# Side-chain replacements in a minibinder against a response regulator receiver domain

The binder covered a largely helical surface on the signal receiver domain of a two-component system response regulator from an unclassified Synechococcus. This surface combined nonpolar side chains with charged ones and extended to an adjacent strand and loop. The 73-residue binder faced it with two helices.

Target sequence: MSSALVAIVDDDPRIQELLGAELTDLDQPHCSYCSADALLTDINNSQPALIFLDVLMPGMGGMECLQHLRQQGFGGAVVMFSALNDAELQEQAKAAGANGWMLKAALFDNVEAVLNRYLPPA

Starting binder sequence: MSKEELKARIKRLKEYIPRIEGIAKDMHEDFIGMGNPSEDDKEEQRLWSKAFKNKLKKLRKELKEVKEELANA

All structures, gains, losses and neutral effects described here were computed rather than measured.

## W48I and A51L

In the binder's second helix, W48 lay against target I15, L18, K104, A105 and F108, and A51 against target A105. With both replaced, predicted binding fell sharply. No reliable bound arrangement emerged, and the effects of the two replacements could not be separated.

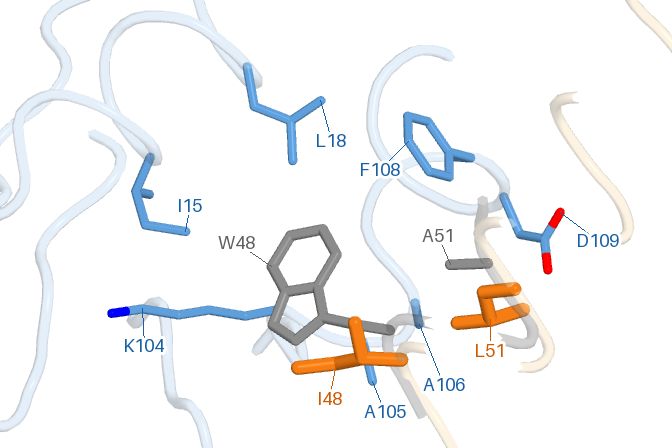
W48I and A51L near target L18, A105 and F108, with old side chains gray, new ones orange and target residues blue. In every panel, a dashed line is a polar contact in that particular model; the text goes by what most predictions agree on, which may be fewer bonds.

## L47M

Binder L47, in the second helix, rested on L103 in the target's strand. The L47M mutant's predicted affinity was about level with that of the starting design. Methionine kept the contact, suggesting that either nonpolar side chain served.

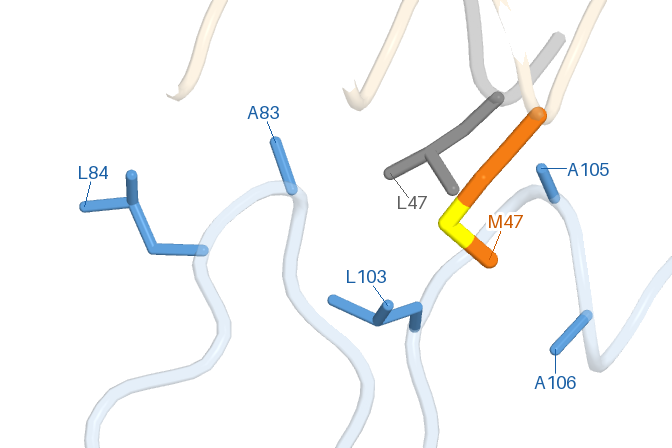
L47M near target L103 and A105.

## A51F

Binder A51, which touched target A105, was next replaced alone. In predicted binding, this was a step backward. Phenylalanine reached target L18 and F108 as well, but binder R12 and Y16 lost contacts with target D25, perhaps because the ring shifted the binder's seating.

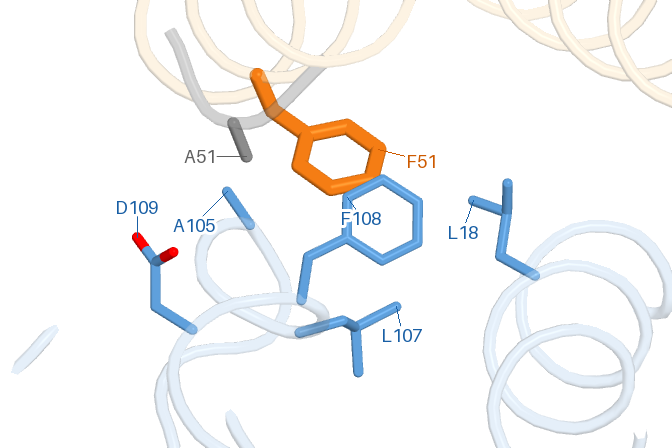
A51F near target L18, A105 and F108.

## K55R

Binder K55, in the second helix, lay against target E22 and F108 and formed a salt bridge with E22. The predicted effect of K55R was stronger binding, and the replacement was carried forward. Arginine retained the bridge and the F108 contact, while binder A51 gained contact with F108 and binder I20 lost it. The broad, flat guanidinium group may have suited a site with both an acid and an aromatic ring.

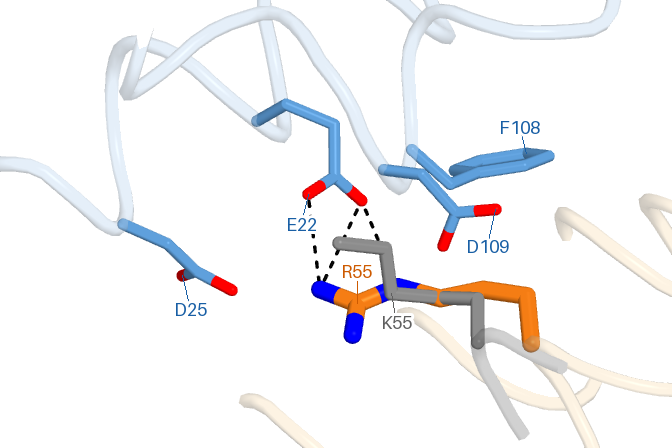
K55R near target E22 and F108.

## I23L and M27D

In the binder's first helix, I23 covered target R14, E17 and L18, and M27 lay along R14. The double mutant was predicted to bind far less well than the best design so far. Leucine kept the same partners, whereas aspartate only grazed R14 despite its complementary charge. Lost methionine packing was a plausible cause, although neither replacement was tested alone.

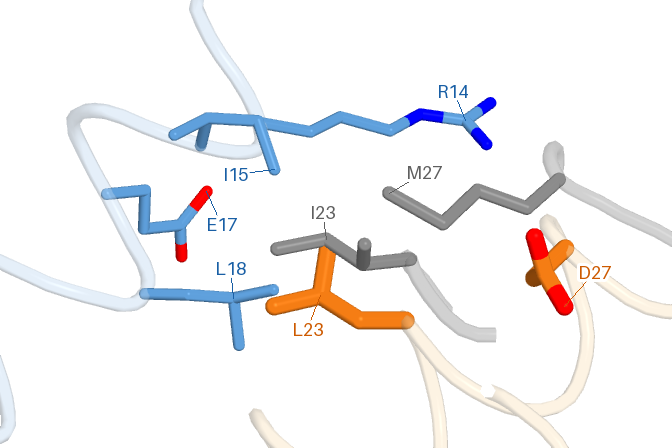
I23L and M27D near target R14, E17 and L18.

## W48A

In the best design so far, binder W48 spanned target I15, L18, K104 and A105. Replacing it with alanine loosened the binder's predicted grip. A48 made no lasting contact with the target, implying that a large side chain was needed to cover this mostly nonpolar patch.

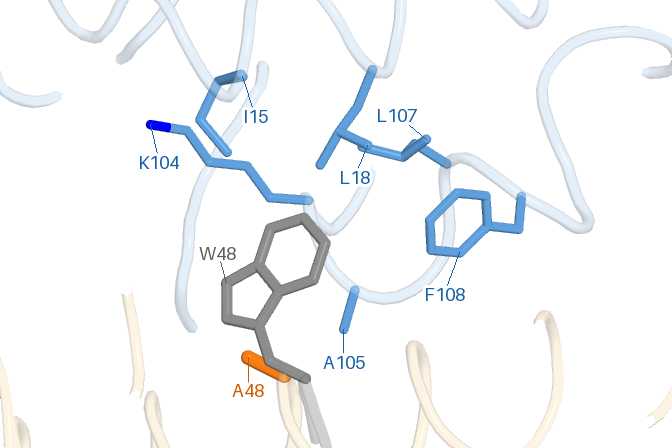
W48A near target I15, L18, K104 and A105.

## E44F

Binder E44, in the second helix, touched target loop residue A83. For E44F, the computed strength of binding remained about the same. The ring also rested on A83, which apparently offered little reward for extra nonpolar surface.

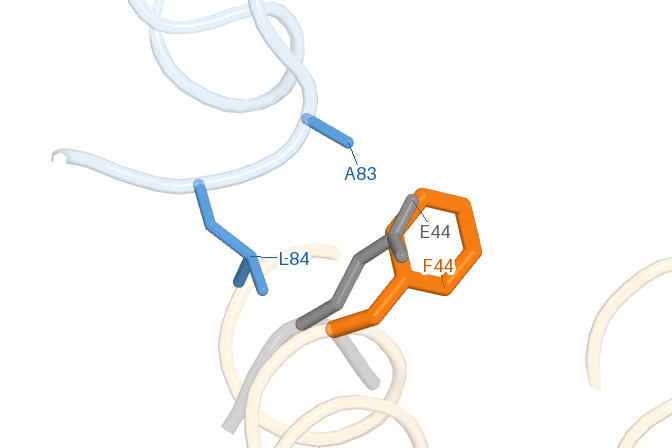
E44F near target A83 and L84.

## E43G and K58Q

In the binder's second helix, E43 leaned on target L84, and K58 formed a salt bridge with target D109. Replacing both left predicted affinity essentially flat. Each new residue only brushed its partner, suggesting that neither contact was essential.

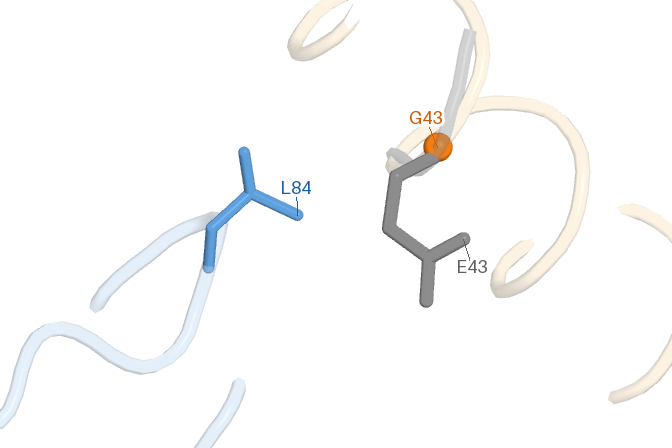
E43G near target L84.

## E43R

The next mutant reversed the charge of binder E43, beside target L84. This was neither a gain nor a loss in predicted binding. Arginine also leaned on L84, and since glycine had been tolerated too, the position seemed indifferent to size and charge.

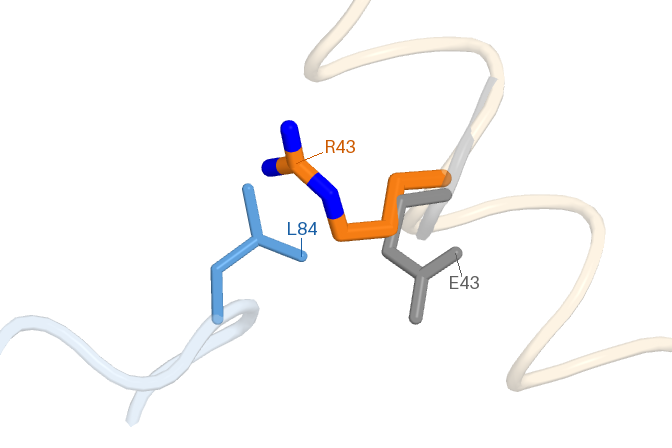
E43R near target L84.

## R12Y

Binder R12, in the first helix, formed a salt bridge with target D25 and a hydrogen bond to the backbone of target A21. The expected effect of R12Y was weaker binding. Tyrosine kept the hydrogen bond and lay against D25, so the missing charge pair was the likely cause.

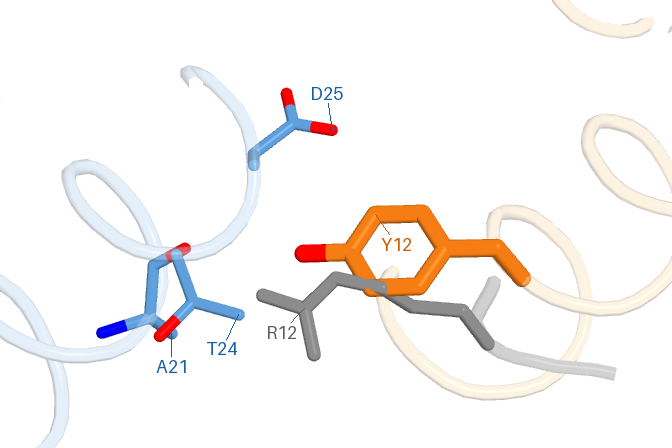
R12Y near target A21 and D25.

## Y16L and D26S

In the binder's first helix, Y16 rested on target A21 and hydrogen-bonded to target E22, while D26 by then scarcely reached target R14. With both replaced, the binder was predicted to outbind the best design so far, and both replacements were retained. L16 only skimmed target A21 and D25, but S26 hydrogen-bonded to R14 through both side chain and backbone. These bonds may have explained the gain, although no mutant isolated either replacement.

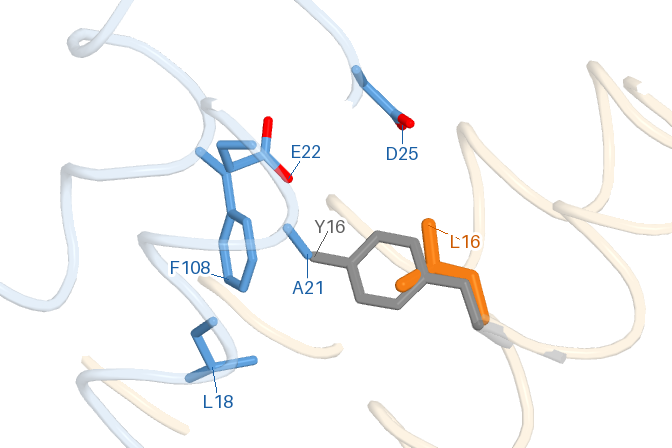
Y16L near target A21, E22 and D25.

## R9A and A51Q

Binder R9, in the first helix, formed a salt bridge with target D25, and binder A51 touched target A105 and F108. Together, the replacements weakened the modelled hold on the target. A9 made no lasting contact, while Q51 added contact with target A106 and a hydrogen bond to target D109. The lost bridge, crowding at position 51, or both could have been responsible.

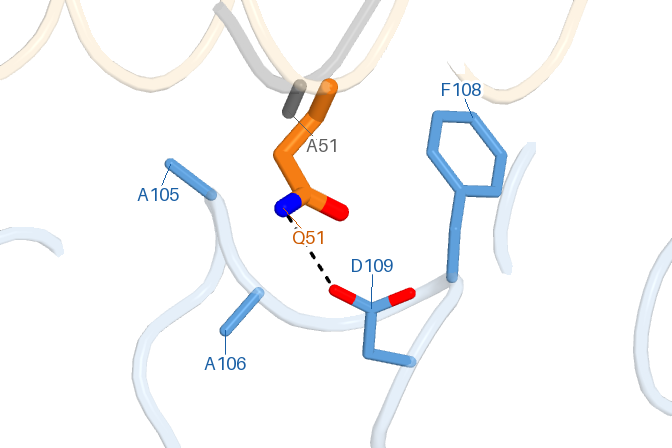
A51Q near target A105, A106, F108 and D109.

## L16I

Binder L16 had only marginal contact with target A21 and D25. With its isomer isoleucine, predicted binding held steady. I16 just brushed D25, so the difference in branching probably had little to act upon.

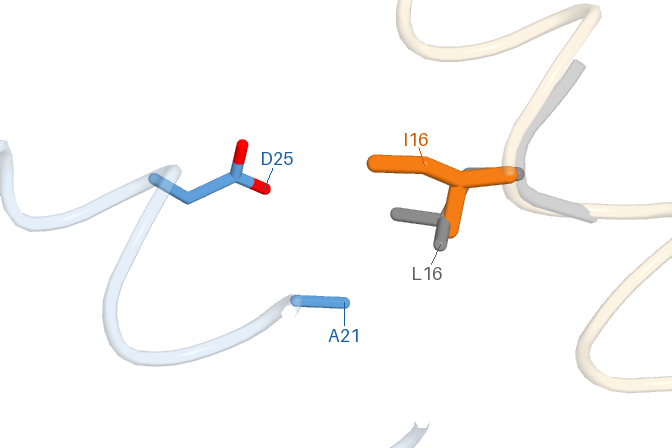
L16I near target A21 and D25.

## R55K

Binder R55 paired with target E22 and lay on target F108. Restoring lysine lowered the computed affinity. Lysine kept both partners, but binder A51 lost contact with F108 and binder M27 with target I15. As with K55R, the result suggested that arginine's shape mattered beyond its charge.

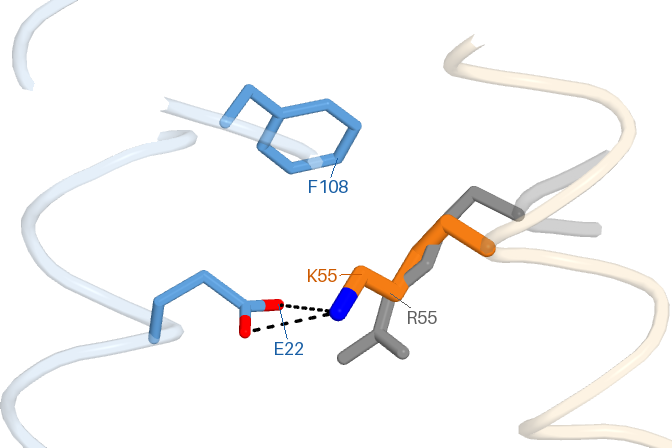
R55K near target E22 and F108.

## I23R and F52V

Binder I23 covered target R14, E17 and L18, and binder F52, in the second helix, lay on target L18 and F108. The pair of replacements was a large setback for predicted binding. R23 added a salt bridge with E17, but V52 lost L18 and hardly reached F108. Reduced nonpolar cover or a positive charge beside R14 may have outweighed the bridge, but their shares were unresolved.

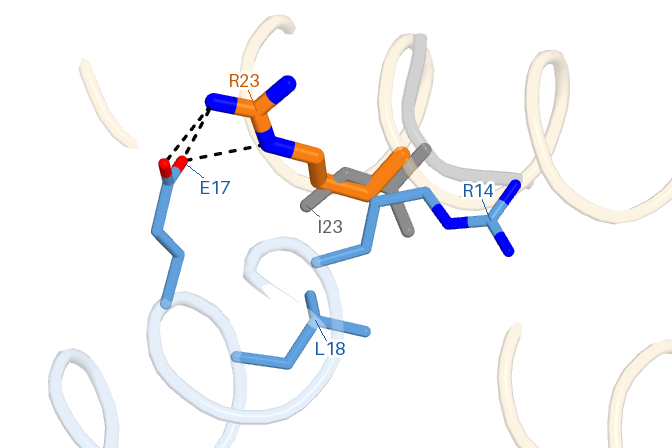
I23R near target R14, E17 and L18.

## R19K

Binder R19, in the first helix, lay against target E17 and formed a salt bridge with it. R19K was expected to make binding neither stronger nor weaker. Lysine preserved both interactions, suggesting that either long, positive side chain sufficed.

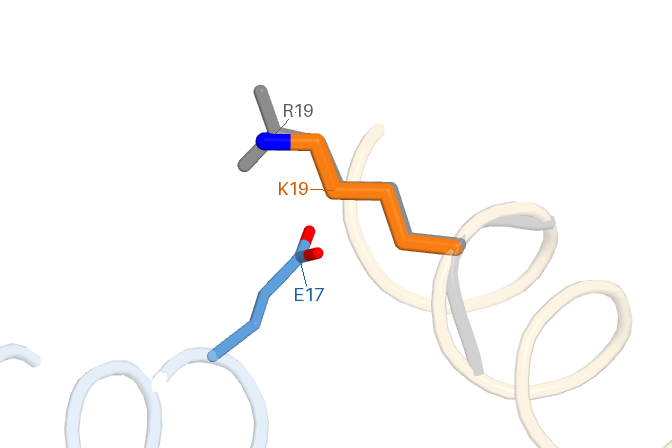
R19K near target E17.

## S26Y

Binder S26 hydrogen-bonded to target R14 through its side chain and backbone. With tyrosine in its place, the binder fell short of the best design so far in predicted affinity. Y26 rested on R14 without those bonds, and binder M27 lost contact with target I15. The ring probably prevented the close approach that serine allowed.

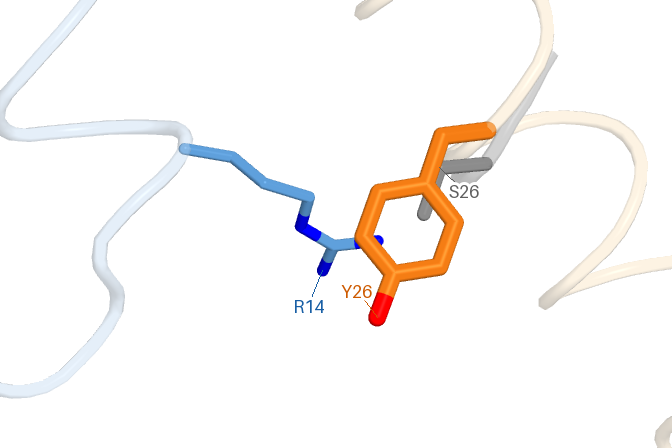
S26Y near target R14.

## The design with K55R, Y16L and D26S

The best design overall carried K55R, Y16L and D26S. It was predicted to bind far better than the starting design, with a confidently modelled interface.

Final binder sequence: MSKEELKARIKRLKELIPRIEGIAKSMHEDFIGMGNPSEDDKEEQRLWSKAFKNRLKKLRKELKEVKEELANA

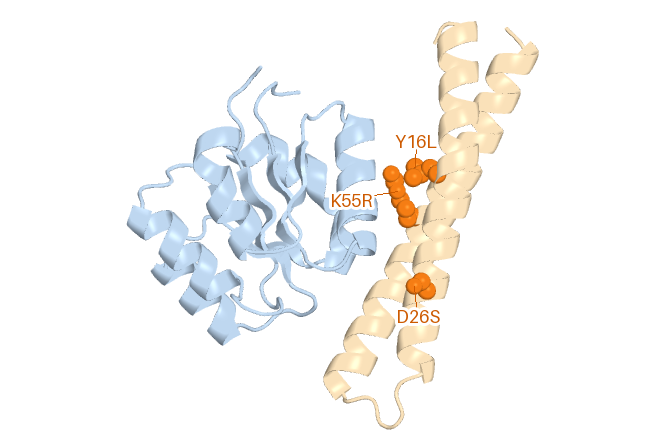
The final complex, with the target pale blue, the binder pale orange and side chains that differ from the start as orange spheres.

## What the target asks of a binder

The predictions favored broad nonpolar cover of target I15, L18, A105 and F108, supplied by binder W48 and F52 with a small alanine at 51. Binder I23 and M27 extended this cover toward target R14, although the evidence for them and for F52 came only from double mutants.

Around this center, the predictions favored arginine at binder position 55 for target E22 and F108, and at 12 for target D25, which binder R9 also engaged. Either arginine or lysine at 19 suited target E17. Target R14 was met in the best design by a small, hydrogen-bonding serine at 26 and a salt bridge from binder D30, which was never varied. Binder positions 43, 44 and 47 tolerated the replacements tried, and 16 accepted leucine or isoleucine.

The changes to avoid, on these predictions, were shrinking W48, enlarging A51, placing tyrosine at 12 or 26, and returning 55 to lysine. Additional contacts were not enough in themselves, since several mutants gained them and were still predicted to bind less well.